User: The target is a carboxymuconolactone decarboxylase family protein from Mycobacterium sp.

Target sequence: MARTPLGTISEYTRHGDNPTPPNLALSIGHPTALADANLALFGCLARGDVSARFRKLATLSVAAVLRNGYEWGHHAPTAAGVGISKKCVDAIRNGERGVLDDSDQLIVDYAAAVERQDVSDDLWRRISAELTVPQQVQLTTLSALYGFYSRIQVALQVDQDLGYDSEF

Starting nanobody, numbered sequentially: EVQLVESGGGLVQPGGSLRLSCAASGFTVYDDEMSWVRQAPGKGLEWVSYIEKNSDTANYADSVKGRFTISRDNSKNTLYLQMNSLRAEDTASYYCARGFDWPFEYDVWGQGTLVTVSS

Backbone model:
Amino acid sequence: MARTPLGTISEYTRHGDNPTPPNLALSIGHPTALADANLALFGCLARGDVSARFRKLATLSVAAVLRNGYEWGHHAPTAAGVGISKKCVDAIRNGERGVLDDSDQLIVDYAAAVERQDVSDDLWRRISAELTVPQQVQLTTLSALYGFYSRIQVALQVDQDLGYDSEF
Amino acid sequence: EVQLVESGGGLVQPGGSLRLSCAASGFTVYDDEMSWVRQAPGKGLEWVSYIEKNSDTANYADSVKGRFTISRDNSKNTLYLQMNSLRAEDTASYYCARGFDWPFEYDVWGQGTLVTVSS
């Protein structure tokens, strides 16, 4: 169903034989330099100042707002890696409040607001009280990037990777 | 040059144990998020374990919790995965990777080491 053939990415796979890059990363690889630039951007964010927990919360939140099954299928199964329980994952999926602790809920709310382009002054005051300026920018950039990738995935009809659920 | 090299895979019977090693060069393992990820033949990547930067805090996929332990030896700049009570479904190539989140947040990968669990 993909509208474009898979392209290439140079830095993802050492020696070219392991592991298989995800379809989304390959789809952007027209040309290879475009996929490489996107990998480098995420590498910068991963080595930045926002914790893996907050990055996962933001990613799940954006995927839930967009109801994006490709992103959800990749990111929900790894939430346990940063201590996000199944119950909390389900709460993010369904927009259920009162399940996450206040700090996690703030991150989820912020990332959703970034995607909806409706970050209020009150929400900003709460975020800026908790995060340093570098963290504020990095969390915002990451949240926007998952919306960016969702639009690419949907427009190009990128197929879900083998072994991953495609349903939100 | 940043590099990760896995070793310790092999053939083992169900219920057995293996210890995987991941030697890192070009960066300090303690200063970065590190993960073990596995891929069974014909399957997608499955995150196995994660250890936080600047901490001994670790987390595990439900499928391996209680059986696998991630650790590191900072003096050797090496990440480990102790795998106990192995099952047939643990058969996979195991990769250490710098980072945590799929698809774009793993930026350095090892070559993988094959673990085969069969009777």
């Amino acid at each position: 169903m993909a509208r474009t053939p898979l392209g290439t990415i140079s830095e993802y796979t050492r020696h070219g034989d392991n592991p298989t890059p995800p379809n989304l990363a390959l789809s952007i690889g027209h040309p290879t330099a475009l996929a490489d630039a996107n990998l480098a951007l995420f590498g910068c964010l991963a080595r930045g100042d926002v914790s893996a927990r907050f990055r996962k919360l933001a990613t799940l939140s954006v995927a839930a707002v967009l109801r994006n099954g490709y992103e959800w299928g990749h990111h929900a199964p790894t939430a346990a890696g940063v201590g996000i329980s199944k119950k909390c994952v389900d709460a993010i999926r369904n927009g259920e409040r009162g399940v996450l602790d206040d700090s996690d809920q703030l991150i989820v709310d912020y990332a959703a607001a970034v995607e909806r382009q409706d970050v209020s002054d009150d929400l900003w005051r709460r975020i800026s009280a908790e995060l340093t300026v570098p963290q504020q920018v990095q969390l915002t950039t990451l949240s926007a990037l998952y919306g960016f990738y969702s639009r690419i995935q949907v427009a190009l009809q990128v197929d879900q990777d083998l072994g991953y659920d495609s349903e939100f | 040059e940043v590099q990760l090299v896995e070793s310790g895979g092999g053939l083992v019977q169900p219920g057995g144990s293996l210890r995987l090693s991941c030697a890192a060069s070009g960066f300090t393992v303690y200063d970065d998020e590190m993960s073990w990820v596995r891929q069974a033949p014909g399957k997608g990547l499955e995150w196995v374990s994660y250890i936080e930067k600047n901490s001994d805090t670790a987390n595990y996929a439900d499928s391996v919790k209680g059986r696998f332990t991630i650790s590191r030896d900072n003096s050797k700049n090496t990440l480990y995965l102790q795998m106990n009570s192995l099952r047939a479904e643990d058969t996979a190539s195991y990769y250490c990777a710098r980072g945590f989140d799929w698809p774009f947040e793993y930026d350095v990968w090892g070559q993988g080491t094959l673990v085969t669990v069969s009777s």

Model: All structures and binding effects here are computational predictions, not experimental measurements.

User: The binder's W102, in CDR3, contacts target P22 and hydrogen-bonds to H74 and H75. What's W102Y likely to do to binding?

Model: Likely enhance it, so this becomes the working design. Y102 lies against target Y70, H74 and H75, and binder P103 gains a backbone hydrogen bond to target Y12. The smaller aromatic may let the loop settle better.

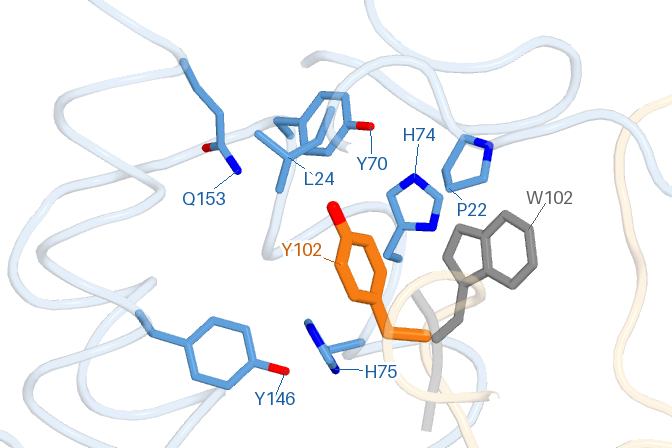
W102Y near target P22, Y70, H74 and H75, with the old side chain gray, the new one orange and target residues blue. Each close-up shows one of several predicted models, with close polar atoms joined by dashes; the text goes by what most predictions agree on, which may be fewer bonds.

User: Binder E33, in CDR1, forms a salt bridge with target R55. Y50, in CDR2, grazes target A52, G81 and V82, and V108, in CDR3, grazes target E11 and R14. Imagine adding E33R, Y50R and V108K. How would affinity compare?

Model: Predicted affinity is far lower, and no reliable bound arrangement emerges. Arginine facing target R55 could turn attraction into repulsion, though any of the three mutations may contribute.

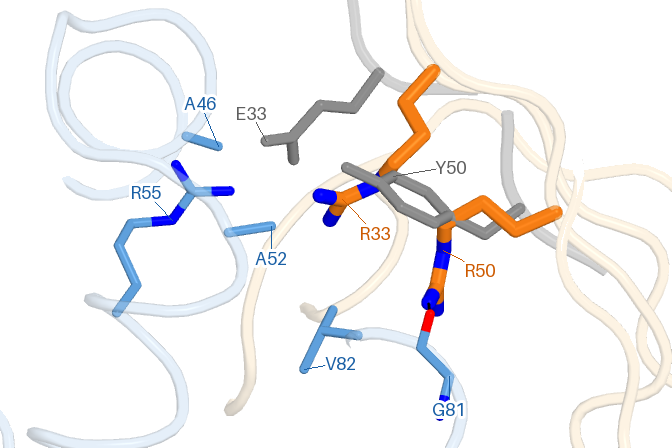
E33R and Y50R near target A52, R55 and V82.

User: Binder R98, in CDR3, rests against the like-charged target R47. Does R98Y, with Y50E and V108A at those lightly touching positions, weaken or strengthen the association?

Model: It's predicted to weaken it greatly. The binder can't be placed with confidence, so contacts offer no explanation.

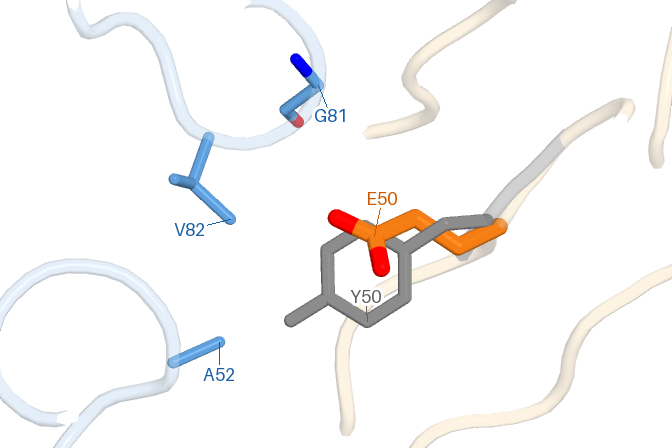
Y50E near target A52, G81 and V82, with the variant laid onto the earlier design's pose.

User: Binder Y106, in CDR3, brushes target Y12 and L39. Determine whether Y106R, with E33Q at the R55 bridge and Y102H beside target H74, retains, exceeds or falls short of the working design's binding.

Model: It falls far short in the prediction. Q33 loses the bridge, H102 trades target Y70 for a hydrogen bond to E71, and R106 only skims target Y12. The missing charge pair is one plausible cause.

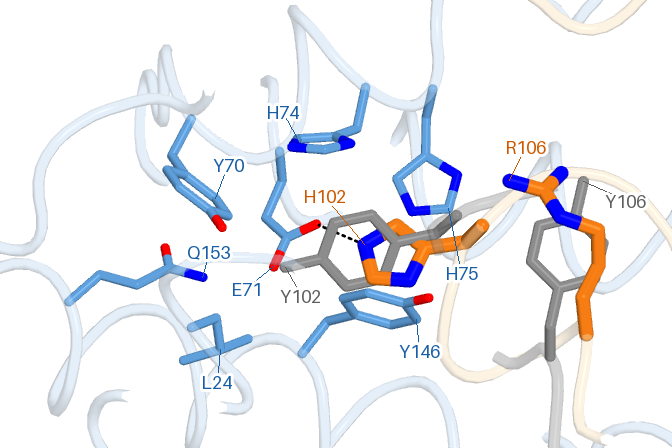
Y102H and Y106R, with target Y70, E71, H74 and H75.

User: Binder K53, in CDR2, hydrogen-bonds to the target backbone at R47 and G48. True or false: with K53R, the binder no longer binds as well.

Model: True, it's expected to bind less well. R53 keeps only the G48 bond, and binder Y102 loses target H75. The bulkier arginine may fit awkwardly in this version of the interface.

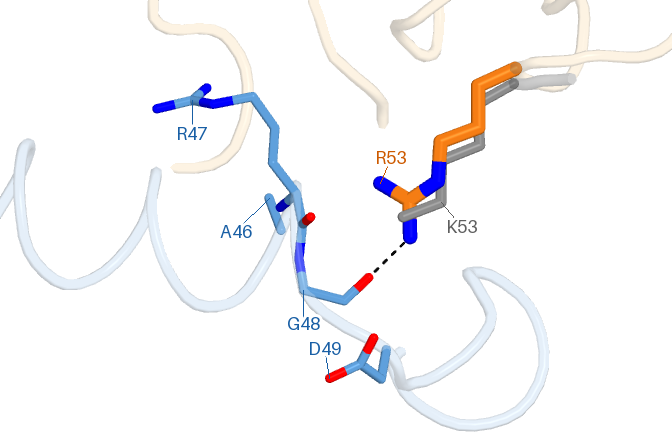
K53R beside target R47 and G48.

User: Binder P103 touches target P22 and H74 and bonds to Y12, while Y102 lies against target Y70, H74 and H75. What are Y102W and P103S likely to do?

Model: Likely diminish binding. W102 additionally reaches target L24 and Y146, while S103 keeps the Y12 bond but leaves H74. Losing proline's rigidity or restoring the larger ring could outweigh the added contact.

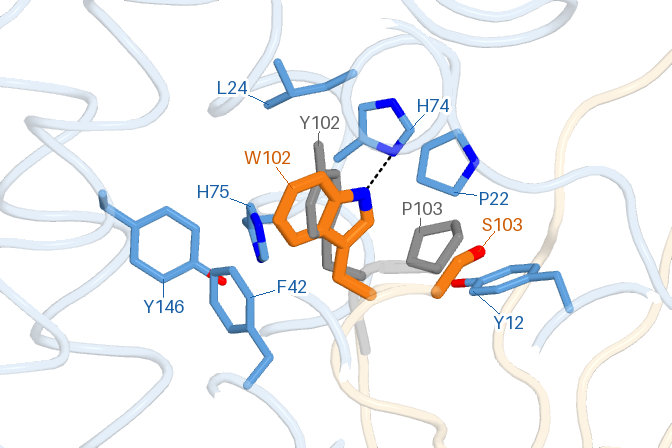
Y102W and P103S among target Y12, P22, L24 and H74.

User: Binder D107, in CDR3, touches target L39 and G43 and pairs with R47, as E33 does with target R55. Imagine a variant with E33W and D107H. How does it compare?

Model: Its computed affinity is much lower, with no trustworthy placement. Removing both acidic partners of these target arginines probably hurts.

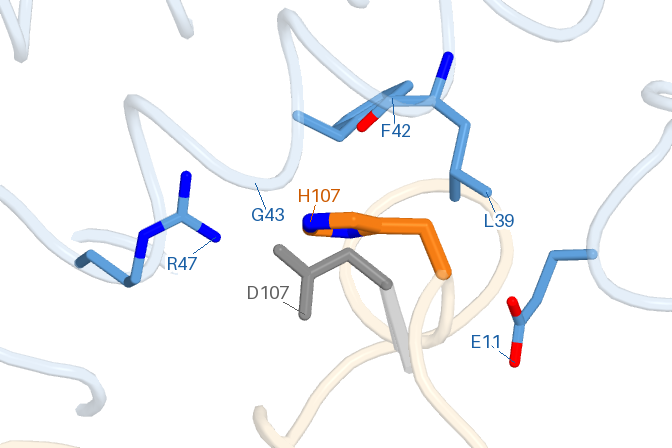
D107H near target L39, G43 and R47, with the variant laid onto the earlier design's pose.

User: Binder D32, in CDR1, leans on target R47. F104, in CDR3, fills a largely hydrophobic pocket including target A25, I28, L39, F42 and Y149. Do D32E and F104Y weaken or strengthen the association?

Model: They weaken it, by prediction. E32 hardly reaches target R47. Y104 bonds to target E71 but leaves A25, I28 and L39, suggesting that its hydroxyl draws the ring away from the oily lining.

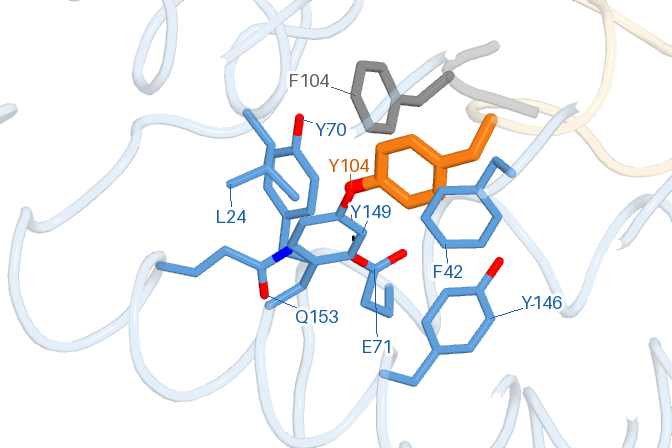
F104Y among target L24, F42, E71 and Y149.

User: Binder Y102 lies against target Y70, H74 and H75. Does Y102K retain, exceed or fall short of the working design's binding?

Model: Its predicted binding falls far short. Of those partners, K102 keeps only H75. A flexible, charged chain probably can't replace a flat ring against these aromatics.

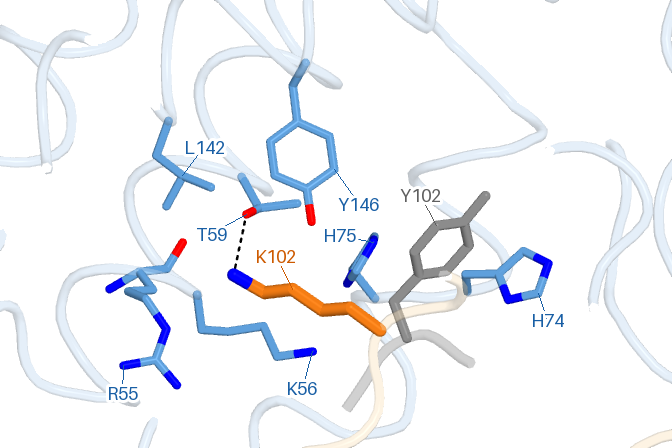
Y102K near target H74, H75 and Y146.

User: In CDR3, D101 pairs with target K56 and bonds to H75 and T78. E105 touches target F42 and bonds to Y146, and F104 fills the pocket. True or false: with D101N, F104I and E105T, binding suffers.

Model: True, and heavily, in the prediction. N101 keeps hydrogen bonds without the charge, T105 loses target Y146, and I104 retains only target A25, L39 and F42. Isoleucine may fill the pocket poorly, but its effect isn't isolated.

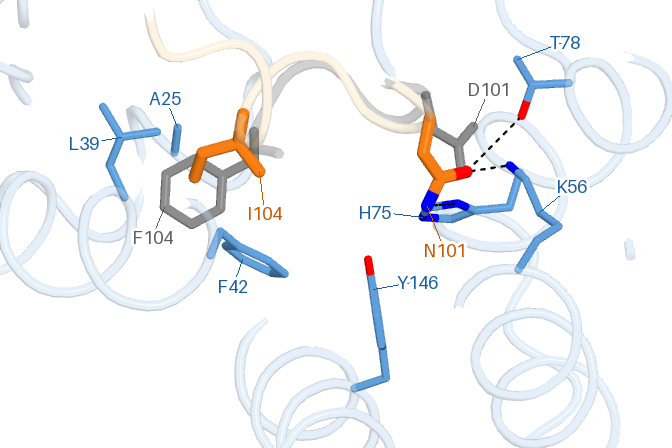
F104I and D101N, with target A25, L39, F42 and K56.

User: What's D101G, at that K56 bridge, likely to do alongside Y106L and V108Y, whose current residues only brush the target?

Model: Likely diminish binding. G101 makes no stable contact, L106 stays peripheral, and Y108 meets target E11. Losing the polar side chain at 101 may be the main cost.

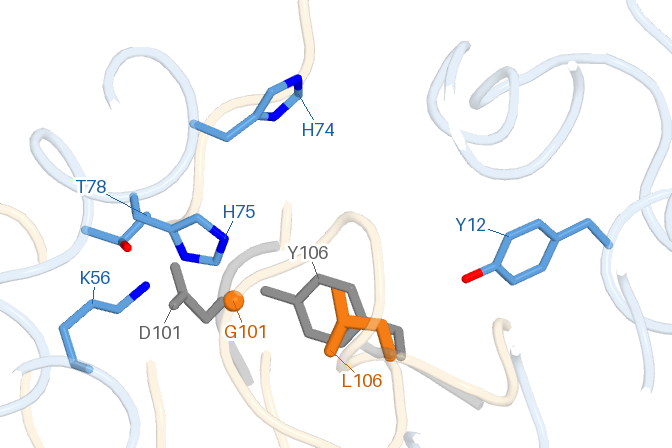
D101G and Y106L, with target Y12, K56, H75 and T78.

User: Binder N59, in CDR2, bonds to target G81's backbone. K53 bonds to target R47 and G48, and E105 contacts target F42 and Y146. Imagine K53R, N59G and E105G together. How would affinity compare?

Model: Predicted affinity is higher, and all three enter the working design. R53 holds both backbone bonds, and the glycines scarcely touch the target. Binder Y50 now rests on target A52 and V82, and F100, in CDR3, on target K56. Since K53R alone fares worse, one or both glycines probably help, perhaps by making room.

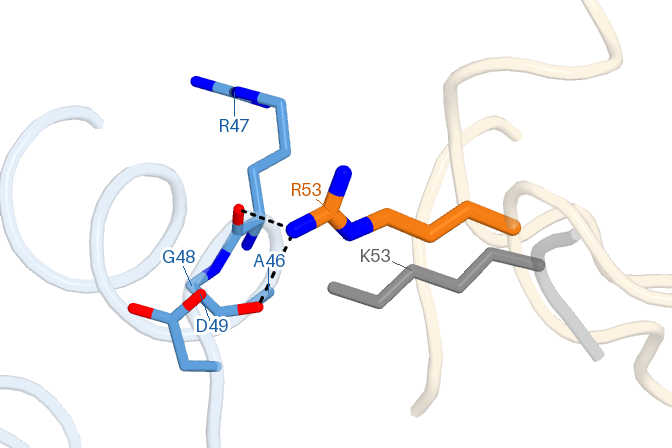
K53R beside target A46, R47 and G48.

User: Binder D101 still pairs with target K56. Does D101S weaken or strengthen the association?

Model: Neither, as modelled, so D101 stays. S101 hydrogen-bonds to target K56 and H75, suggesting that a small polar group can substitute for the charge here.

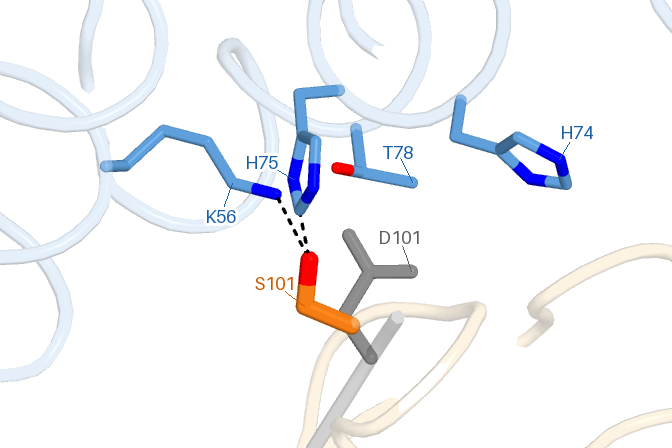
D101S near target K56 and H75.

User: Binder Y102 now contacts target P22, H74, H75 and Y146, P103 touches target L24 and Y149, and E33 pairs with target R55. Determine how E33P, Y102K and P103A compare with the working design.

Model: They fall far short in computed binding. All three new residues make only glancing contact, and the R55 bridge disappears. Y102K is damaging alone in the earlier design, so it probably contributes.

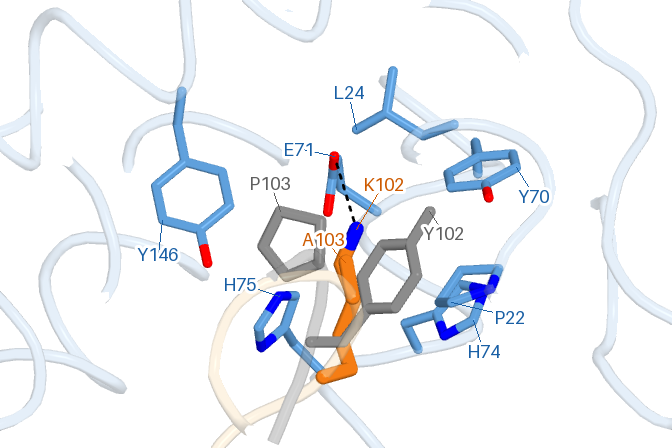
Y102K and P103A near target P22, L24, H74 and H75.

User: Binder F104 still fills the pocket, and Y106 brushes target Y12 and L39. True or false: with F104L and Y106M, the binder no longer binds as well.

Model: False; it's predicted to bind better, and both join the working design. L104 nestles against target L24, A25, F42 and Y149, while M106 stays peripheral. Leucine suits a hydrophobic pocket, but its contacts are narrower and binder D101 loses target K56, so contacts don't explain the gain. Neither mutation earns sole credit.

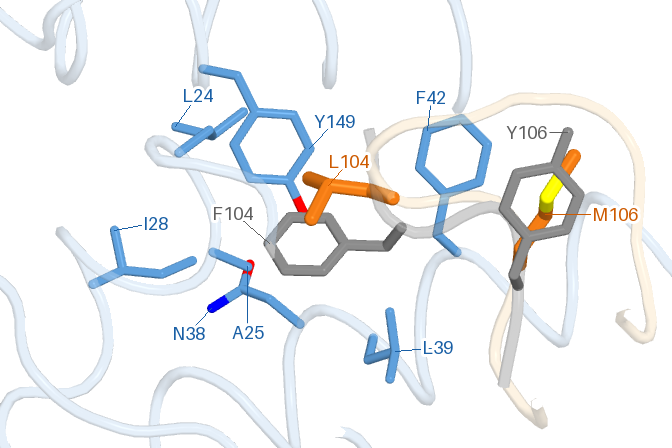
F104L and Y106M, with target L24, A25, F42 and Y149.

User: Binder G59 just grazes target G81. What's G59A likely to do?

Model: Likely nothing, so glycine stays. A59 rests against target G81, and its methyl seems to fit without adding much.

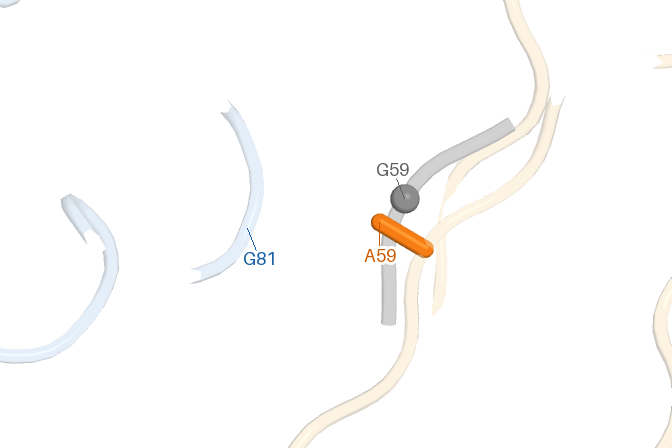
G59A beside target G81.

User: Binder Y102 now touches target P22, H74 and Y164, while G59 and M106 make only faint contact. Imagine reverting with G59N, Y102W and M106Y. How would affinity compare?

Model: It's expected to be lower. N59 bonds to target G81 and Y106 to target Y12, but W102 moves to target L39, F42, G43 and A46. Displacing that ring may cost more than the bonds return.

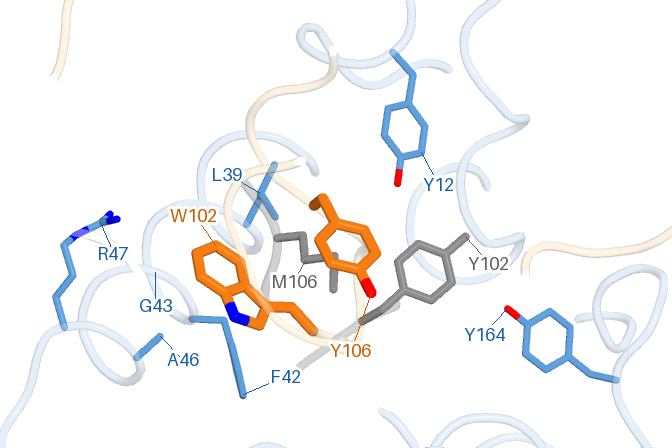
Y102W and M106Y, with target Y12, L39, F42 and A46.

User: Binder R98 remains near target R47, and G59 near target G81. Do G59S and R98N weaken or strengthen the association?

Model: They're predicted to weaken it sharply. S59 bonds to target G81, N98 hardly reaches target R47, and binder Y50 loses target V82. Relieving the like-charge pairing doesn't rescue the variant. R98 might support the CDR3 loop, though the contacts leave the cause unclear.

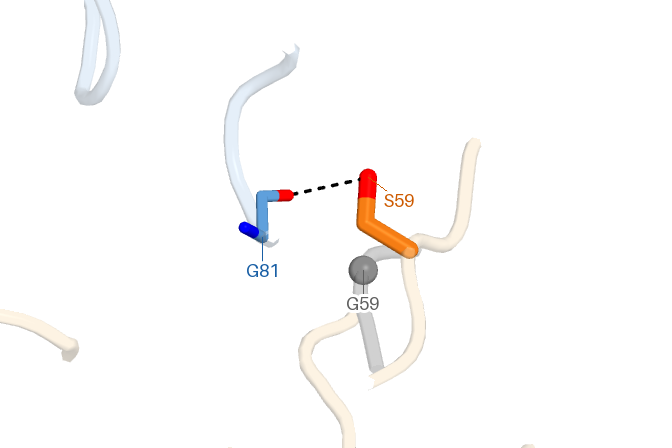
G59S beside target G81.

User: Which design is best overall, and what does this target want?

Model: The best carries K53R, N59G, W102Y, F104L, E105G and Y106M. It's predicted to bind far better than the start, with a confidently modelled interface.

Final sequence: EVQLVESGGGLVQPGGSLRLSCAASGFTVYDDEMSWVRQAPGKGLEWVSYIERNSDTAGYADSVKGRFTISRDNSKNTLYLQMNSLRAEDTASYYCARGFDYPLGMDVWGQGTLVTVSS

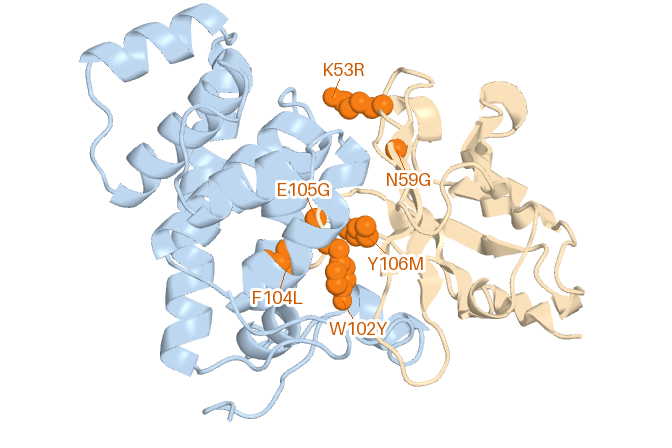
The final complex, with the target pale blue, the binder pale orange and side chains that differ from the start as orange spheres.

The predictions favor a CDR3 with tyrosine at 102 against target P22 and H74, proline at 103, and a nonpolar residue at 104 by target A25, F42 and Y149, with leucine there in the best design. Binder F100, W47 and Y50 cover the patch around target A52, T78, G81 and V82, while framework L45, Y95 and W109 surround target P19, though most of these are never varied.

They also favor acids at binder 33 and 107, facing target R55 and R47, and aspartate or serine at 101. Arginine at 53 does well in the company of glycines at 59 and 105, and alanine is tolerated at 59.

The clearest thing to avoid is lysine at 102, and tryptophan there also trails tyrosine. Variants that replace E33, R98 or D107, or put tyrosine or isoleucine at 104, are all predicted to bind less well, although each carries other mutations too.